# Side-chain choices for a nanobody against a CRM domain protein

The site on this CRM domain-containing protein from Bacillota posed a mixed chemical problem. A helix and the loop after it placed leucine and valine among hydroxyl groups and charges of both signs, so a binder had to cover nonpolar surface without leaving buried polar groups unpaired.

Target sequence: MTLTGKQKRYLRSLMVTETAVIQIGKGSISDALVLQTKETLLAREVIKIKVQNNNDEDLEQLATELAEACDAHLVQIIGRNFVLYRRNSEKPKIVLPE

Starting nanobody (VHH): QVQLVESGGGLVQAGGSLRLSCAASGRGVGFYDMAWFRRAPGKEREFVAAITASGDKTYYTDSVKGRFTISRDHAKNTVSLQMNSLRPEDTAVYYCAARDKRDHNYVVWDSWGQGTRVTVSA

Computed backbone of the complex, before any changes:
């Protein structure tokens, strides 16, 4: 399922003042990080993640890999941050625009 | 929970300036992030600018950086948008929006004004 441009812009508007709640360091994508990210998405649906300066990996590739591992949408990449979204089917908090 | 009332819209020639104001009232309004969105004819509502509840950080969409300035006055519970170097593309209904940040997990902009119309003529 692909988010529309309108839906991505809406999600970005929600995150404009938010700081990252998850940091990715030199260990990159681990099973522990994937679990943490899934749990955080379950609680918040939309989150900002920062890739620490000590990680030399391609940020877009990292963001895409983590999104796929978490069954989440990659909404935005800004500098060393990216935004993921995953709808909570049990307790949705966010209503996406059509 | 909070009520928002915009003012300051109008007709202005390209290159001109306008100052929008949003009066906020309600319990805990000082803990709310505040933002401006706009909707141009035939387009979706889009983010313009935001200011944190504390007033210490501001955010802008790229097309308005350097031209628009958001500010807030905690004593008066108002947020303002100074719009300089206006372009016909800035023509829209401008909406004030707010959200309660006492719950840091809460990100939805759920308080909205009715909007104030800005028309920028060529």
């Amino acid at each position: 399922m692909t988010l529309t441009g309108k839906q991505k812009r809406y999600l970005r508007s929600l995150m404009v003042t938010e700081t990252a709640v998850i940091q990715i360091g030199k260990g990159s994508i681990s099973d522990a990080l994937v679990l943490q990210t899934k749990e955080t998405l379950l609680a918040r649906e939309v989150i900002k993640i920062k890739v620490q300066n000590n990680n030399d990996e391609d940020l877009e590739q990292l963001a895409t890999e983590l999104a796929e591992a978490c069954d989440a949408h990659l909404v935005q990449i800004i500098g060393r941050n990216f935004v993921l979204y995953r709808r909570n089917s049990e307790k949705p908090k966010i209503v996406l625009p059509e | 929970q909070v009520q928002l009332v915009e003012s300051g819209g109008g007709l202005v020639q390209a290159g001109g300036s306008l100052r929008l104001s949003c009066a906020a009232s309600g319990r805990g309004v000082g803990f709310y992030d505040m933002a401006w969105f706009r909707r141009a004819p035939g387009k979706e509502r889009e983010f313009v600018a935001a200011i944190t509840a504390s007033g210490d950080k501001t955010y802008y969409t790229d097309s308005v950086k350097g031209r628009f300035t958001i500010s807030r006055d905690h004593a008066k519970n108002t947020v303002s948008l100074q719009m300089n170097s206006l372009r016909p593309e800035d023509t829209a209904v401008y909406y004030c929006a707010a959200r309660d940040k006492r719950d840091h997990n809460y990100v939805v902009w759920d308080s909205w004004g009715q909007g104030t119309r800005v028309t920028v003529s060529a």

Residues are numbered sequentially along each chain, not by an antibody scheme. All structures and binding outcomes here were computed, not measured.

Each variant was compared with the parent sequence, the best design up to that point. Substitutions always refer to the binder.

## 1. Y59Q, R99W and N105Q

Y59 in CDR2 rested on target V16 and T17. In CDR3, R99 hydrogen-bonded to the target's L14 backbone and T17 and paired with E18, while N105 hydrogen-bonded to target R44. When these substitutions were introduced, predicted binding weakened greatly. No reliable pose emerged. Losing the salt bridge may have contributed, but the effects could not be separated.

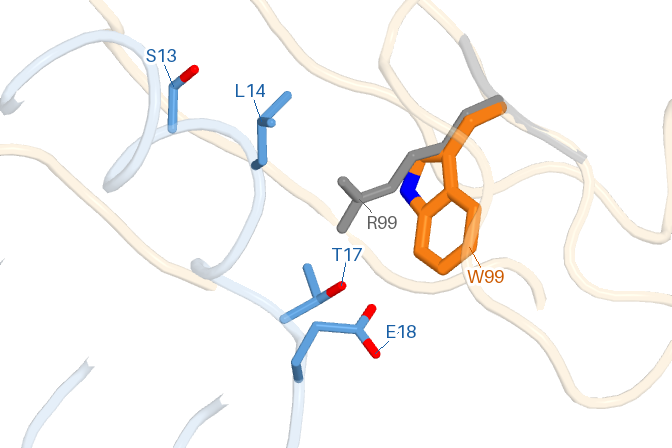
R99W overlaid on the parent pose, with the old side chain gray, the new one orange, and target S13, L14, T17 and E18 blue. Here and below, any dashes link polar atoms that lie close in one sampled model; the discussion ignores those that don't recur across predictions.

## 2. H104E

H104 in CDR3 only grazed target E18 and R44. Predicted affinity with H104E was classed as compromised. The complex was too uncertain to explain why, although repulsion between the new carboxylate and target E18 was one possibility.

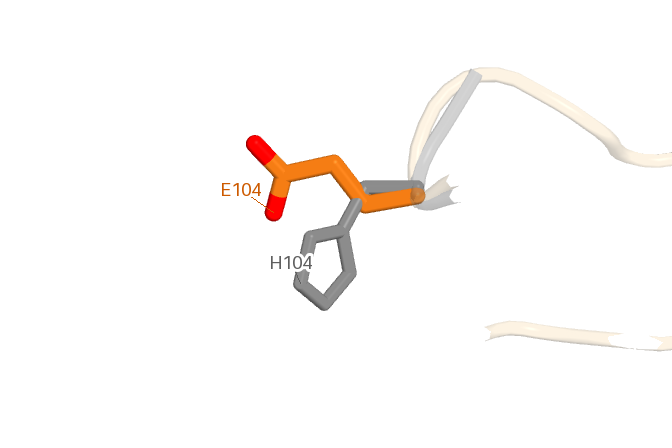
H104E, with no target residue near enough to draw.

## 3. V107W

V107 in CDR3 sat against target L14 and E18. V107W appeared highly detrimental to modelled binding. Its contacts could not be assigned, but an indole probably needed more room than the space around valine offered.

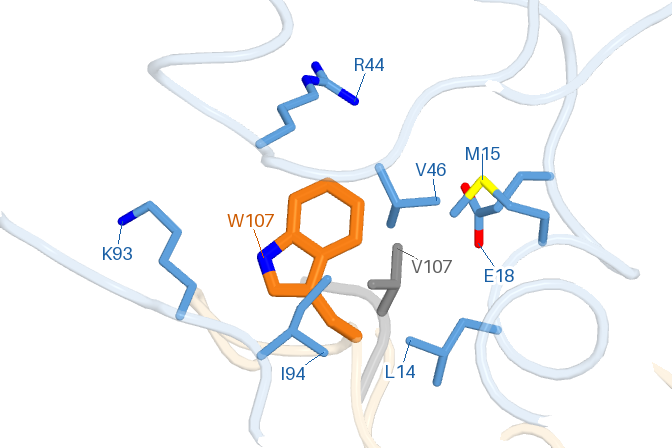
V107W among target L14, M15, E18, R44, V46, K93 and I94.

## 4. T52Y, R99N and V107M

T52 in CDR2 touched target T17, R99 engaged target L14, T17 and E18, and V107 lay against target L14 and E18. The model reported severely impaired binding for this combination and gave no dependable pose. Asparagine lacks arginine's reach and charge, and either of the enlarged side chains may have added crowding.

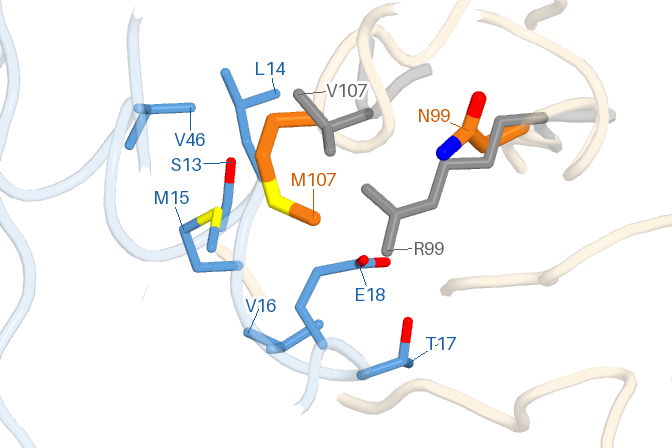
V107M and R99N overlaid on the parent pose, near target S13 through E18 and V46.

## 5. A50V, T52L and R99M

A50 in CDR2 skimmed target V16 and T17, T52 leaned on that threonine, and R99 paired with target E18. The binder carrying these substitutions fell far short of the parent sequence in predicted binding. Its placement was uncertain, but nonpolar replacements could have deprived target T17 and E18 of polar partners.

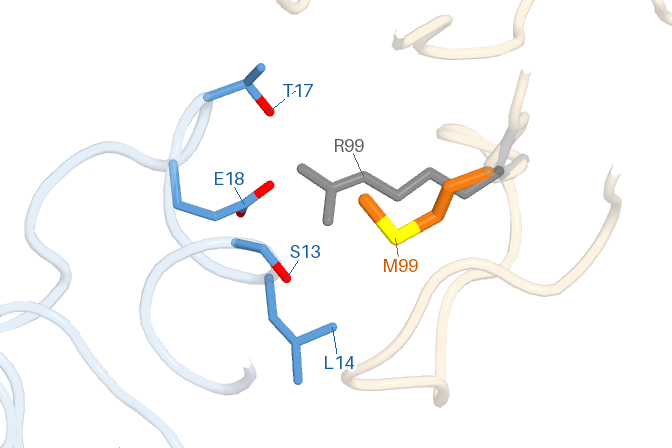
R99M overlaid on the parent pose, beside target S13, L14, T17 and E18.

## 6. N105Y and W109F

N105 hydrogen-bonded to target R44, while W109 in CDR3 covered target L14 and hydrogen-bonded to the S13 backbone. With both substitutions introduced, computed binding weakened sharply, and the starting design remained the parent sequence. No trustworthy geometry resulted. Phenylalanine lacks the indole NH donor, a plausible cost, though tyrosine at 105 could also have been responsible.

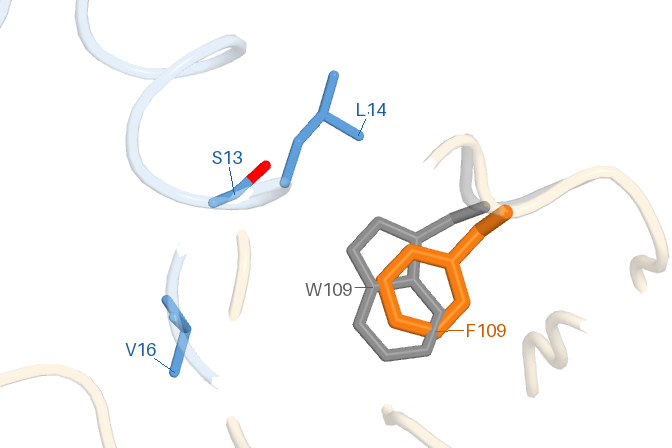
W109F beside target S13, L14 and V16.

## 7. R99K, H104E and V108L

R99 bonded to target L14, T17 and E18, and H104 grazed target E18 and R44. V108 in CDR3 scarcely reached target Y10, L14, K93 and I94. Predicted affinity was classed as greatly improved, and this variant became the parent sequence.

K99 kept the hydrogen bond to the target's L14 backbone and the salt bridge to E18. The longer L108 packed against target L14, and E104 hydrogen-bonded through its backbone to target R44. Since H104E alone had been unfavorable, the gain may have come from lysine's fit or leucine's added burial, unless glutamate behaved differently beside them.

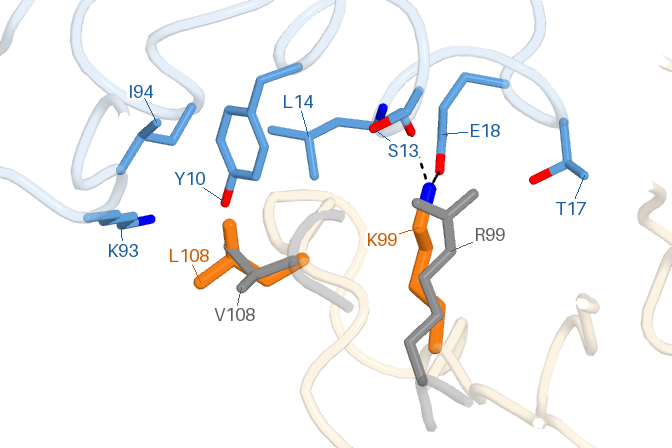
R99K and V108L with target Y10, S13, L14, T17, E18, K93 and I94.

## 8. Y59F and N105Q

Y59 lay over target V16 and T17, and N105 both touched and hydrogen-bonded to target R44. The pair of substitutions appeared beneficial to predicted binding and was carried forward.

F59 preserved the ring's packing, suggesting that the hydroxyl was dispensable. Q105 still lay against target R44 but made no hydrogen bond to it. These contacts did not explain the gain, and neither substitution was tested alone.

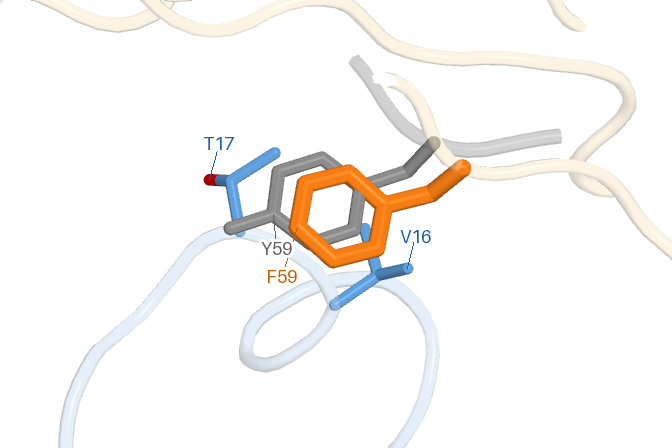
Y59F beside target V16 and T17.

## 9. K99I

K99 donated a hydrogen bond to the target's L14 backbone and paired with E18. The model returned strongly impaired binding for K99I, without a credible pose. Isoleucine's side chain can make neither interaction, so this single substitution pointed to a need for a long, positively charged donor.

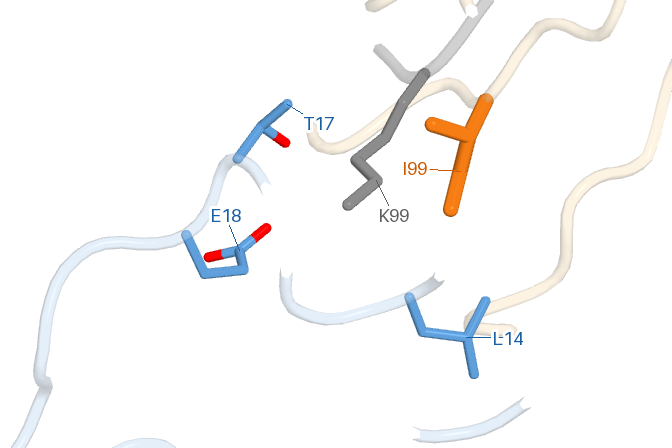
K99I with target L14, T17 and E18.

## 10. D33Y, K99Q and L108M

D33 in CDR1 hydrogen-bonded to target T17 but sat near the like-charged E18. K99 paired with that glutamate, and L108 touched target L14. This variant was predicted to underperform the parent sequence by a wide margin, and its contacts were unresolved. Any relief of repulsion at 33 was perhaps outweighed by tyrosine's bulk or the lost charge at 99.

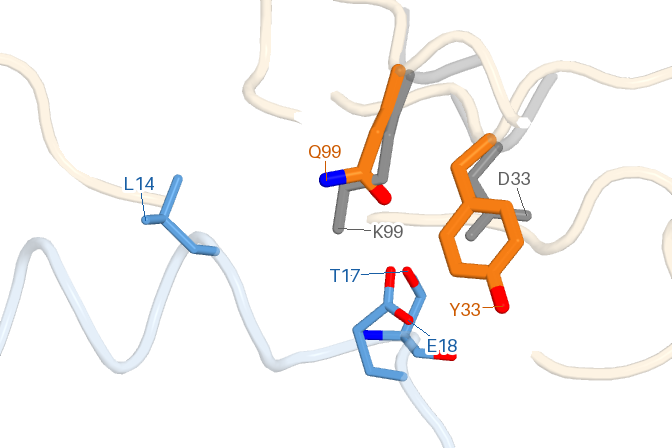
D33Y and K99Q overlaid on the parent pose, near target L14, T17 and E18.

## 11. W109Y

W109 hydrogen-bonded to the target's S13 backbone and spanned L14 and T17. When W109Y was introduced, expected binding dropped steeply.

Y109 still touched target L14, but the hydrogen bond and the T17 contact disappeared, as did the packing of binder D33 against target T17. An aromatic ring alone seemed insufficient, probably because tryptophan provided both a broad face and a well-placed donor.

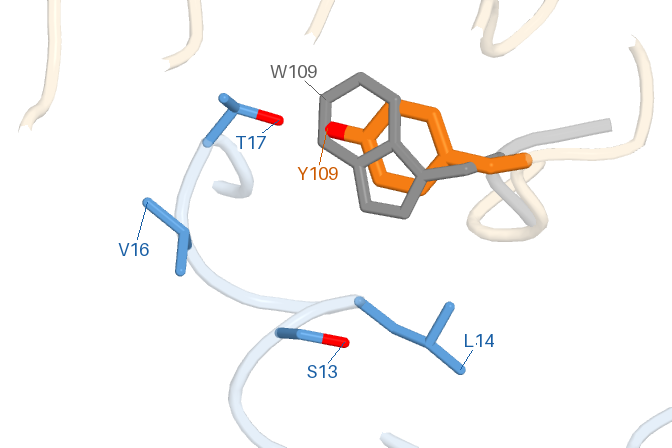
W109Y with target S13, L14, V16 and T17.

## 12. F59S and W109H

F59 covered target V16 and T17, while W109 engaged target S13, L14 and T17. Computed affinity for the pair was classed as badly compromised. No convincing arrangement was found, but shrinking both aromatic residues would likely have uncovered much of this patch.

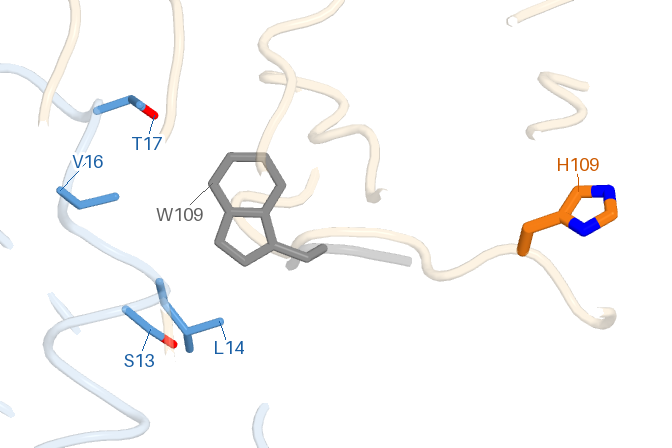
W109H overlaid on the parent pose, beside target S13, L14, V16 and T17.

## 13. Q105Y and L108Y

Q105 rested against target R44, and L108 against target L14. The two tyrosines appeared very detrimental to predicted binding.

Y105 still touched target R44. Y108 left target L14, packing instead on I94 and hydrogen-bonding to the backbone of target K93 and I94. New hydrogen bonds thus did not guarantee a better design. Lost leucine packing or excess bulk at 105 may have cost more than they returned.

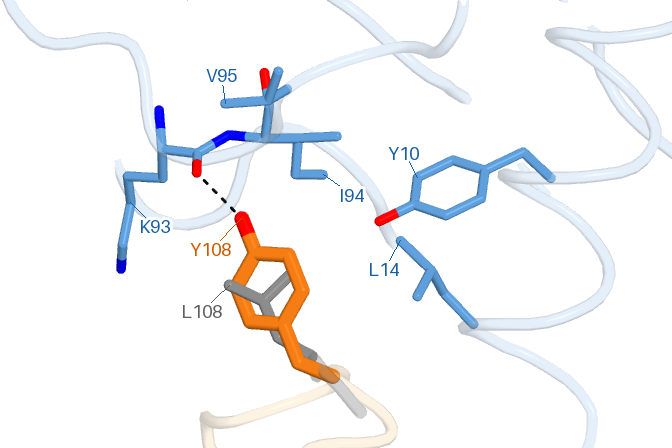
L108Y among target Y10, L14, K93, I94 and V95.

## 14. D33E, Y106A and L108P

D33 bonded to target T17, Y106 in CDR3 brushed target E18, and L108 met target L14. The model indicated heavily impaired binding and left the pose in doubt. Proline may have distorted CDR3, or the longer acid at 33 may have come too near target E18.

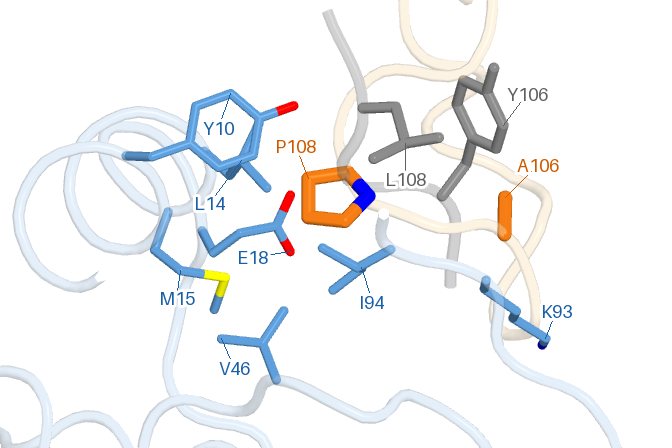
L108P and Y106A with target Y10, L14, M15, E18, V46, K93 and I94.

## 15. Q105T and Y106F

Q105 leaned on target R44, while Y106 made only marginal contact with target E18. The binder carrying both substitutions roughly matched the parent sequence in predicted binding and was not carried forward. T105 and F106 reproduced the earlier contacts, suggesting that neither the amide nor the phenolic hydroxyl was essential.

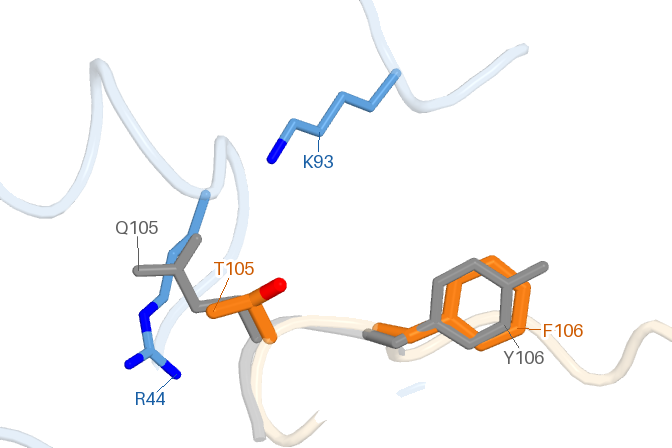
Q105T and Y106F near target R44 and K93.

## 16. Y106N

Y106 lay at the fringe of the interface, just reaching target E18. When Y106N was introduced, predicted binding improved, and the substitution was kept.

N106 remained equally peripheral, but neighboring V107 gained contact with target V46. The benefit was therefore plausibly indirect, with the smaller residue letting CDR3 settle more closely against the target.

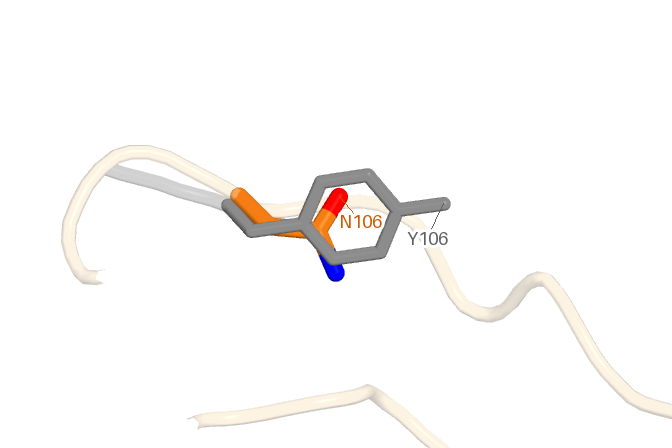
Y106N, with no target residue close enough to be drawn.

## What the target wants from a binder

Variant 16 was the best overall, with predicted binding far better than that of the starting design. It carried Y59F, R99K, H104E, N105Q, Y106N and V108L.

Final sequence: QVQLVESGGGLVQAGGSLRLSCAASGRGVGFYDMAWFRRAPGKEREFVAAITASGDKTFYTDSVKGRFTISRDHAKNTVSLQMNSLRPEDTAVYYCAAKDKRDEQNVLWDSWGQGTRVTVSA

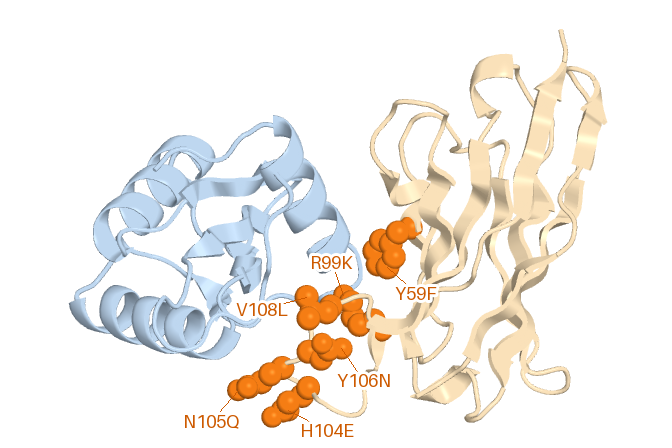
The final complex, with the target pale blue, the binder pale orange, and side chains that differ from the start as orange spheres.

The predictions favored a nonpolar cover over target L14, built from a compact valine at binder position 107, leucine at 108 and tryptophan at 109, which also bonded to the target's S13 backbone. Beside it they favored a positive donor at 99, where lysine in the final design reached the target's L14 backbone, T17 and E18. Binder K101 paired with the same glutamate.

Around this core, binder F47 and F59 covered target V16, and binder D33 bonded to target T17. Framework F37 met target S13, and framework E44 paired with target R9, though positions 37, 44, 47 and 101 were never varied. At the edge, the predictions accepted a modest polar side chain at 105 and preferred asparagine to tyrosine at 106.

They argued most directly against tryptophan at 107, tyrosine at 109 and isoleucine at 99, and against adding glutamate at 104 alone. Every other uncharged residue tried at 99, and tyrosine at 105, also fared poorly, although only in combinations that left the cause uncertain.